Designing an antibody against L-rhamnose mutarotase

The target is L-rhamnose mutarotase from Paraburkholderia xenovorans. The site combines a largely charged helical surface with a neighbouring loop.

Target sequence: METIAFRMVLNPGMREEYERRHAQIWPELVDALHNAGVRDYRIFFDPDSHHLFAMLTRHNHHTMNELPQLDVMRKWWDYMADIMQTAADHTPLQQPLEPVFHLNSLS

Starting antibody Fv: VH: QVQLVQSGAEVKKPGASVKVSCKASGYTFDDYNINWMRQAPGQGLEWMGWIRPDSGFSTYADKFQGRVTFTLDTSISTAYMELSRLRSDDTAVYYCARSNTGKLEMEFDYWGQGTLVTVSS VL: DVVMTQSPLSLPVTLGQPASISCRSSQSLLFNDGENFLHWYLQKPGQSPQLLIYLASNRASGVPDRFSGSGSGTDFTLKISRVEAEDVGVYYCMQALDKQITFGQGTKLEIK

The predicted pose of the binder on its target:
């Protein structure tokens, strides 16, 4: 298992809409993420910058790089493209974050 | 051999609509998006938007939102662009071009021959 | 919108001499995979545009090695090491990092 983090950018005023769409996240998309090896996936919003900070755990042999080839992933990104910054193909613009500290759990 | 063959030149009056076709051959139609561009006489290229081949999901450039519609007929490997409420400044050559739907980069590797649309009273 | 600015807009060149075209974007075109989503096209007189360079520096299939692309972030350059008569036309840069794709104004290369 490994942990990665990255930053995305939400359009101004779209926090509630972002939350609403994820509250209605498609079951097929959840299945696709889990099948790619994604596990604990959390997204935090910074209201000052409008940045979204994501952190997830994934299997070391994950297939996240193949997600863009899936219809459900492309459809989700098409659906989300009107409220966030994306590349021309609607892949969300992401800036990778580098790990600087990990305090291990006591268990 | 990859080809994108567009419909012939059109002459329209202001206020009319035009529908340009783009017929693809030499590749699997569902593997590539169709992008639409235009070029007014003596001017540069302007992107109008694109359509995904399998879902028909369309993205429009902000300038054309509300006047342009992209459609597909997958049974004949053909994409269409319809521009409504034409004005004289819509006179241009209109191009279709493909981009690989499985790649992020959106480079346009093959273009149609272009369709001249003239809008005059 | 990402504004793409080309210079020069007109480029007269003597056959066999080098040529250089600049493209500047109003925002960085560097994606998180280290690639710059900047492409170059050549439109020869009376023809459709054709892909010349993709991802700032990769030559498209069939493009001669006298063409090269470089740059990163906001500043990009297309170079022709020795201009030939068939290189006449208008050169466009295009960014695809933003969901609203934009082109530069074009650079017309002609033989003087």
């Amino acid at each position: 298992m490994e942990t990665i983090a990255f930053r995305m950018v939400l359009n101004p005023g779209m926090r509630e809409e972002y939350e609403r769409r994820h509250a209605q996240i498609w079951p097929e998309l959840v299945d696709a993420l889990h099948n790619a090896g994604v596990r604990d996936y959390r997204i935090f919003f910074d209201p000052d910058s409008h940045h979204l900070f994501a952190m997830l755990t994934r299997h070391n042999h994950h297939t996240m790089n193949e997600l863009p080839q899936l219809d459900v992933m492309r459809k989700w990104w098409d659906y989300m493209a009107d409220i966030m910054q994306t590349a021309a193909d609607h892949t969300p613009l992401q800036q990778p974050l580098e790990p600087v500290f990990h305090l291990n759990s006591l268990s | 051999q990859v080809q994108l063959v567009q419909s012939g030149a059109e002459v329209k009056k202001p206020g009319a609509s035009v529908k340009v076709s783009c017929k693809a051959s030499g590749y699997t139609f569902d593997d590539y998006n169709i992008n639409w561009m235009r070029q007014a006489p003596g001017q540069g290229l302007e992107w109008m938007g694109w359509i995904r081949p399998d879902s028909g999901f369309s993205t429009y450039a902000d300038k054309f939102q509300g006047r342009v519609t992209f459609t597909l007929d997958t049974s004949i490997s053909t994409a269409y662009m319809e521009l409504s409420r034409l004005r004289s400044d819509d006179t241009a050559v209109y191009y279709c071009a493909r981009s690989n739907t499985g790649k992020l980069e959106m480079e346009f590797d093959y273009w149609g021959q272009g369709t001249l649309v003239t809008v005059s009273s | 919108d990402v504004v793409m600015t080309q210079s020069p807009l007109s480029l007269p060149v003597t056959l066999g001499q080098p040529a250089s075209i600049s493209c500047r974007s109003s925002q960085s075109l560097l994606f998180n995979d280290g690639e710059n989503f900047l492409h170059w096209y050549l439109q020869k007189p009376g023809q459709s545009p054709q892909l010349l360079i993709y991802l700032a520096s990769n030559r498209a299939s069939g493009v001669p090695d006298r063409f090269s692309g470089s740059g990163s972030g906001t500043d990009f350059t297309l170079k022709i090491s020795r201009v030939e008569a068939e290189d006449v036309g208008v050169y466009y840069c295009m960014q695809a990092l933003d969901k609203q794709i934009t082109f530069g104004q074009g650079t017309k290369l002609e033989i003087k």

Numbering is sequential along each chain, rather than by an antibody scheme. The site's helical part lies between target Pro68 and Ala81, and its loop between target Met84 and Pro96. All structures and binding effects here are computed estimates that only experiments could confirm.

1. What does heavy p.Asn100Asp + p.Gly102Lys, in CDR-H3, do to the starting design? The model rates this candidate more likely to bind, so it becomes the incumbent, the design that subsequent mutations build on. Neither original residue holds a steady target contact. Heavy Asp100 still has none, but the backbone of heavy Lys102 hydrogen-bonds to target Gln69. Light Phe31 also gains packing against target Thr91, and light Asp98 a backbone hydrogen bond with target Ala88. Neither mutation can be credited separately.

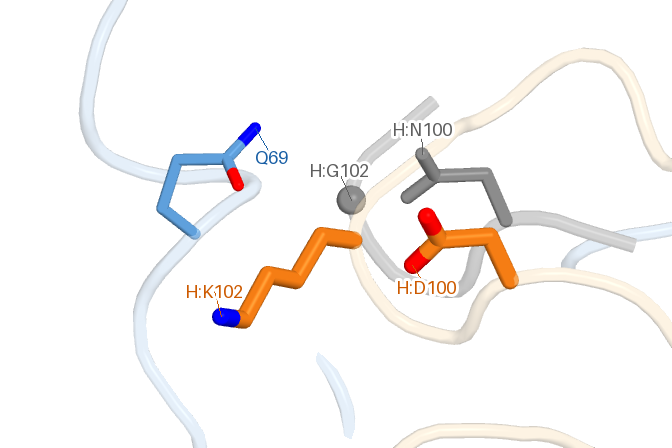
Heavy p.Asn100Asp + p.Gly102Lys, with old side chains in gray, new ones in orange and target Gln69 in blue. Dashes in these pictures mark polar contacts in a single prediction; the text follows the consensus of the predictions, so the two can differ.

2. How does heavy p.Leu104Ser, in the same loop, fare? It is far more likely to bind, by the model, and is carried forward. Leucine rests against target Asp89, whereas serine hydrogen-bonds to target Asp89 and Thr91. A small hydroxyl probably suits these polar neighbours better than a hydrocarbon that cannot replace their bonds to water.

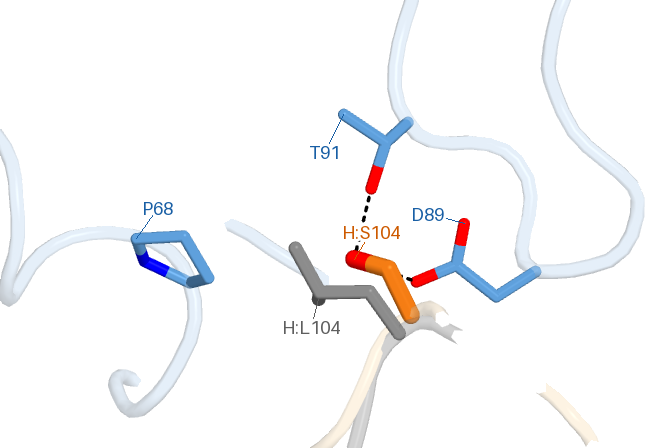
Heavy p.Leu104Ser with target Pro68, Asp89 and Thr91.

3. What follows from light p.Leu97Ile in CDR-L3? Predicted binding becomes more likely, and the mutation joins the incumbent. Both isomers pack against target Leu93. Nearby, light Lys99 gives up its packing and backbone bond with target Thr86 and settles against target His90, which heavy Thr59 stops packing against. Isoleucine's branch near the backbone may adjust the loop's shape, though the contacts give no clear explanation.

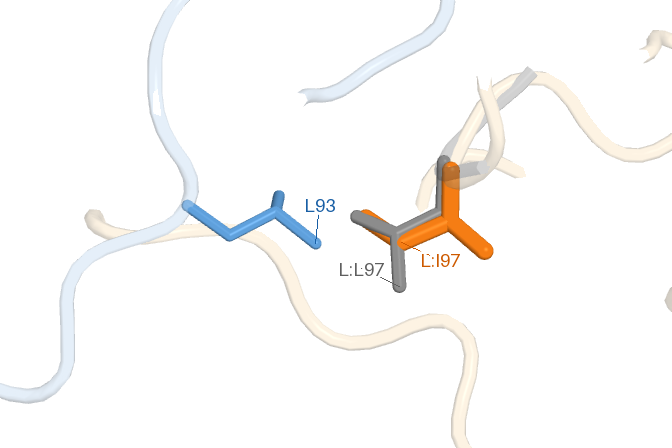
Light p.Leu97Ile with target Leu93.

4. Does heavy p.Glu105Asp, shortening an acid in CDR-H3, matter? The model finds binding about as likely as before, and the incumbent stays. Neither acid engages the target consistently, which may explain the indifference. Changes elsewhere, including light Phe37 meeting target Ala87 and heavy Lys102 approaching the like-charged target Arg74, bring no net benefit.

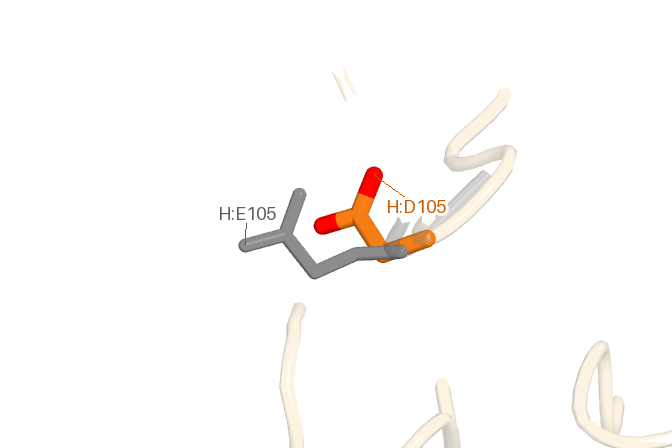
Heavy p.Glu105Asp, with no target residue near enough to draw.

5. What happens with heavy p.Phe57Pro in CDR-H2? The modelled chance of binding is essentially unchanged, so proline is not adopted. Phenylalanine lies against target Asp78 and His90, while proline makes no lasting contact. Heavy Arg52 also loses its packing with target Arg74 and Asp78. The aromatic ring seems dispensable, although the contacts do not show why these losses are tolerated.

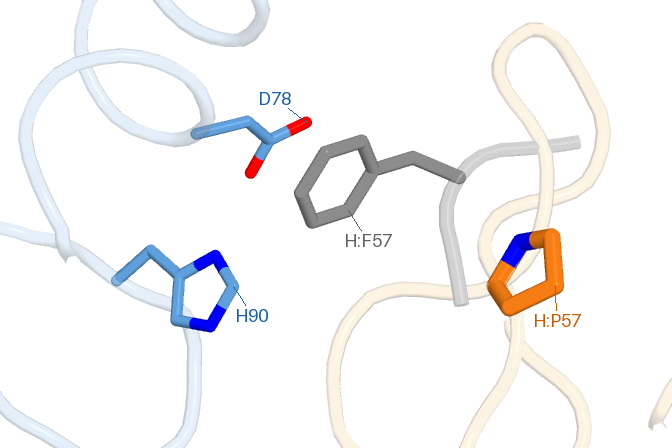
Heavy p.Phe57Pro with target Asp78 and His90.

6. How does heavy p.Ser104Arg, placing a positive charge near target Asp89, compare? This candidate is less likely to bind, by the model, and serine is kept. Arginine touches target Asp89 without forming a salt bridge, and serine's hydrogen bonds disappear. Among other shifts, heavy Trp50 loses its bond to the backbone of target Ala88. The long side chain may fit too poorly to exploit the opposite charge.

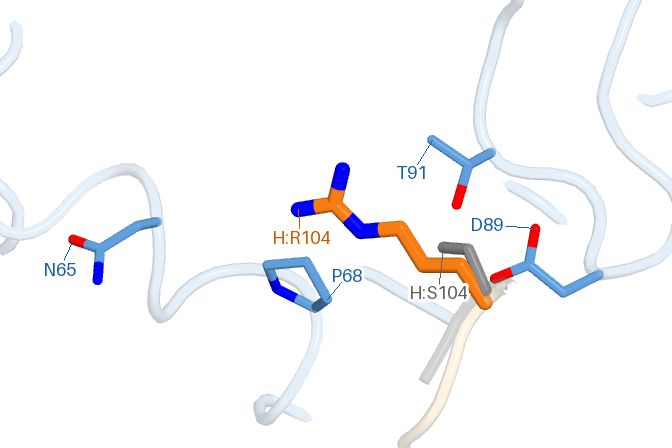
Heavy p.Ser104Arg with target Asn65, Pro68, Asp89 and Thr91.

7. What is the effect of heavy p.Met106His in CDR-H3? Binding is predicted to be less likely, leaving the incumbent in place. Methionine covers target Ala88 and Asp89, but histidine reaches only the alanine. A shorter, more polar ring presumably follows this surface less well than a flexible chain.

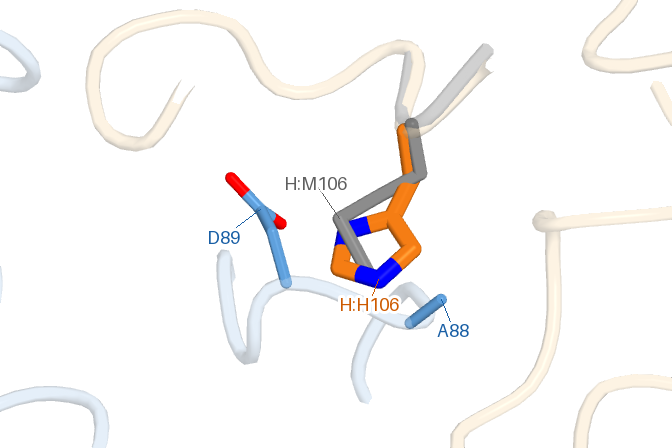
Heavy p.Met106His with target Ala88 and Asp89.

8. Where does light p.Ile97Met lead? The model judges it less likely to bind, so isoleucine remains. Methionine still meets target Leu93, but light Lys99 shifts its packing from target His90 back to Thr86. Since leucine and methionine both trail isoleucine, branching near the backbone may matter more than hydrophobic contact alone.

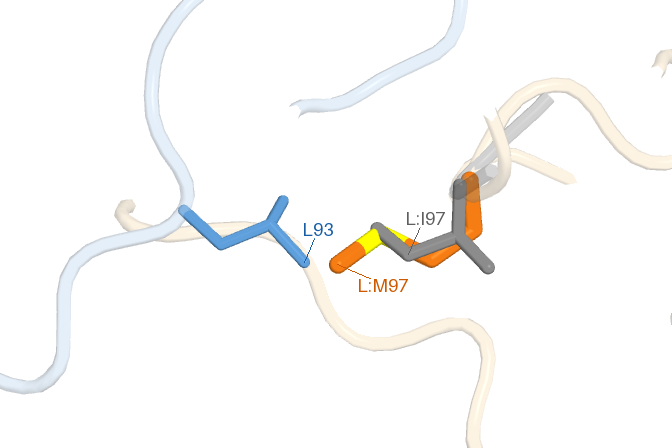
Light p.Ile97Met with target Leu93.

9. What about heavy p.Met106Trp? It lowers the computed likelihood of binding and is set aside. Tryptophan keeps methionine's contacts with target Ala88 and Asp89. Although hydrogen bonds appear elsewhere, light Asp98 loses its backbone bond with target Ala88, and heavy Arg52 its packing with target Arg74 and Asp78. Together with histidine, this suggests that rigid rings fit the position poorly.

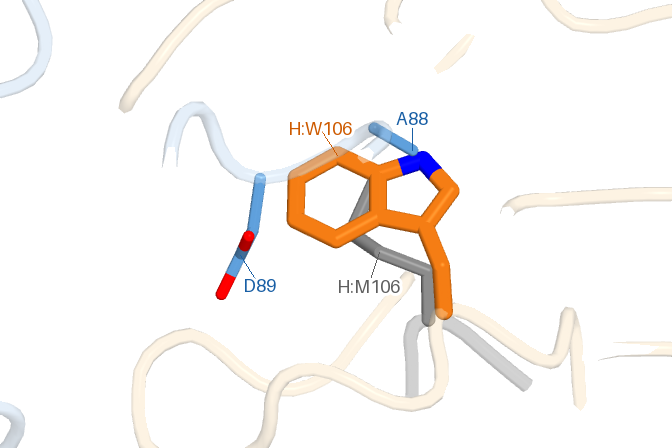
Heavy p.Met106Trp with target Ala88 and Asp89.

10. How does the design respond to heavy p.Thr101Gln in CDR-H3? It becomes slightly more likely to bind, by the model, and this candidate takes over as incumbent. Threonine only grazes target Arg74, whereas glutamine packs against it, and heavy Thr59 regains packing with target His90. The longer neutral side chain plausibly supplies a little extra reach.

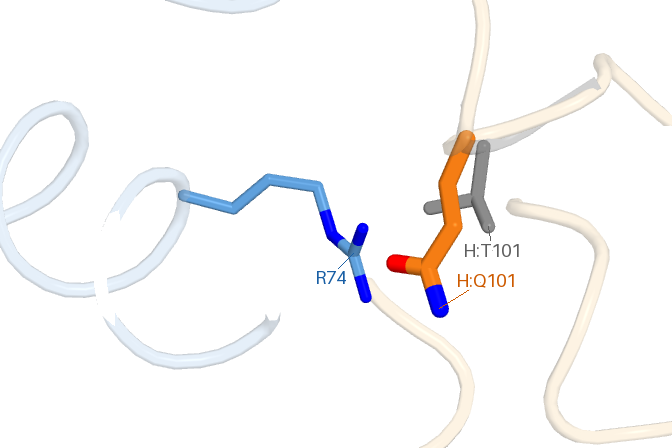
Heavy p.Thr101Gln with target Arg74.

11. What comes of heavy p.Ser55Asp + light p.Asp98Thr, in CDR-H2 and CDR-L3? The pair makes binding less likely in the model, and neither is retained. Heavy Asp55 leans on target Lys75, which serine merely brushed, and light Thr98 preserves the backbone bond with target Ala88. However, heavy Arg52 no longer packs against target Arg74 and Asp78. The added acid might disturb that arginine, but either mutation could be responsible.

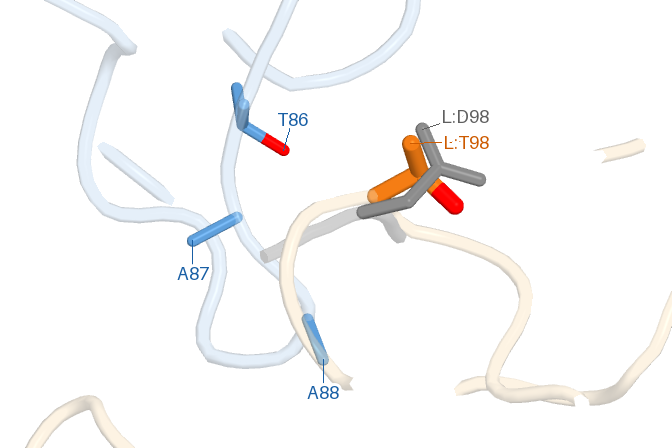
Light p.Asp98Thr with target Thr86, Ala87 and Ala88.

12. Does light p.Leu30Val in CDR-L1 shift the balance? By the model, it is about equally likely to bind, and the incumbent stands. Neither side chain has a stable target contact. Light Asp33 gains packing with target Pro96 while heavy Asp54 loses its salt bridge to target Arg74, changes that may offset each other.

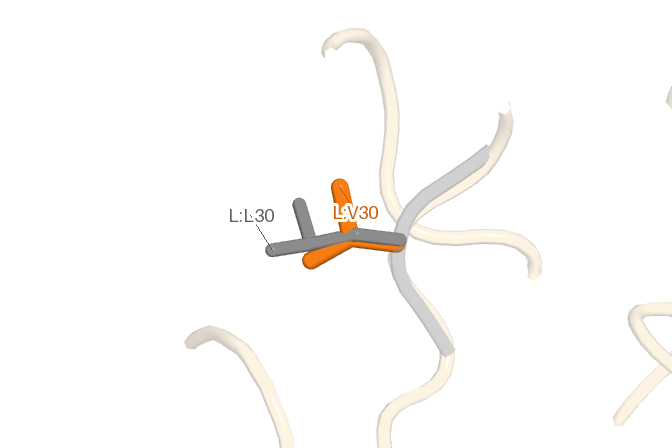
Light p.Leu30Val, with no target residue near enough to draw.

13. How does light p.Phe31Asn + p.Ala96Trp, spanning CDR-L1 and CDR-L3, perform? Predicted binding is far less likely, and both mutations are dropped. Light Phe31 lies across target Ala87, Thr91 and Leu93, and asparagine holds none of them. Light Trp96 keeps alanine's backbone bond with target Ala88 and adds packing against target Ala87. Despite new bonds elsewhere, heavy Asp54 loses its salt bridge and heavy Thr59 its hydrogen bond to target His90. Losing the phenyl ring is a plausible cause, but cannot be separated from adding tryptophan's bulk.

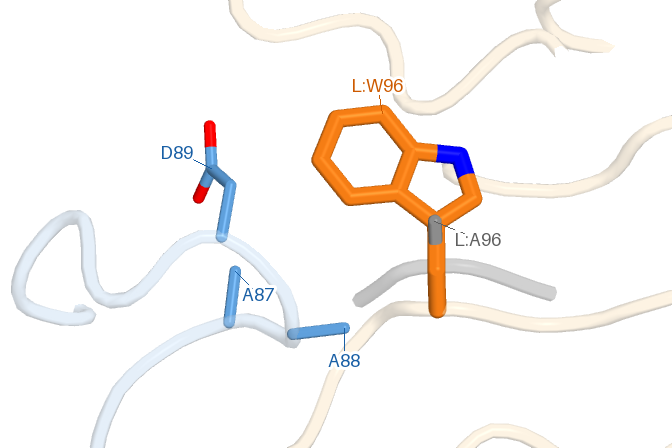
Light p.Ala96Trp with target Ala87, Ala88 and Asp89.

14. What does heavy p.Ser104Ile bring? The candidate is less likely to bind, by the model, so serine stays. Isoleucine packs against target Pro68 and Asp89 but cannot reproduce serine's hydrogen bonds to target Asp89 and Thr91. As with leucine and arginine, packing seems a poor substitute for those bonds.

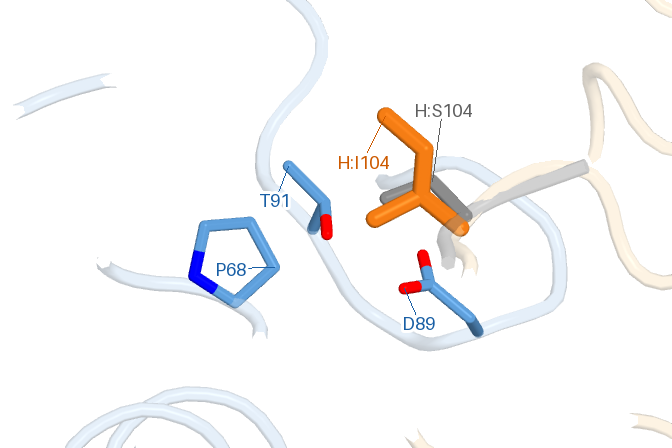
Heavy p.Ser104Ile with target Pro68, Asp89 and Thr91.

The best design overall is candidate 10, carrying heavy p.Asn100Asp + p.Thr101Gln + p.Gly102Lys + p.Leu104Ser and light p.Leu97Ile. The model rates it far more likely to bind than the start and predicts its interface with confidence.

Final sequence: VH: QVQLVQSGAEVKKPGASVKVSCKASGYTFDDYNINWMRQAPGQGLEWMGWIRPDSGFSTYADKFQGRVTFTLDTSISTAYMELSRLRSDDTAVYYCARSDQKKSEMEFDYWGQGTLVTVSS VL: DVVMTQSPLSLPVTLGQPASISCRSSQSLLFNDGENFLHWYLQKPGQSPQLLIYLASNRASGVPDRFSGSGSGTDFTLKISRVEAEDVGVYYCMQAIDKQITFGQGTKLEIK

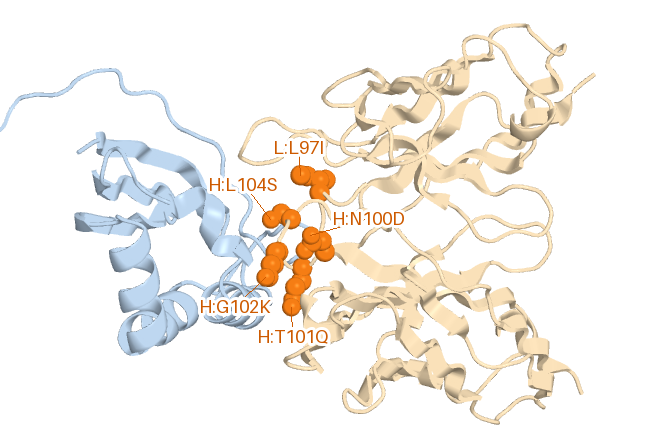
The whole final complex, with the target pale blue, the binder pale orange and side chains that differ from the start as orange spheres.

The predictions favor a binder that grips the target loop around Ala88 and Asp89. Target Ala88 forms backbone hydrogen bonds with heavy Trp50, light Ala96 and light Asp98, while light Asn32 and Lys99 bond to the target backbone on either side. On the helix, heavy Arg52 and Asp54 form salt bridges with target Asp78 and Arg74, respectively.

The clearest modelled preference is for a small hydrogen-bonding serine at heavy 104. Flexible methionine at heavy 106, branched isoleucine at light 97 and, slightly, glutamine at heavy 101 are also favored. Heavy Asp100 with Lys102, and aromatic light Phe31 with small Ala96, are supported only as pairs. Heavy 57, heavy 105 and light 30 tolerate the substitutions tried. The predictions argue against bulky side chains at heavy 104, rings at heavy 106, methionine at light 97, and combining heavy Asp55 with light Thr98.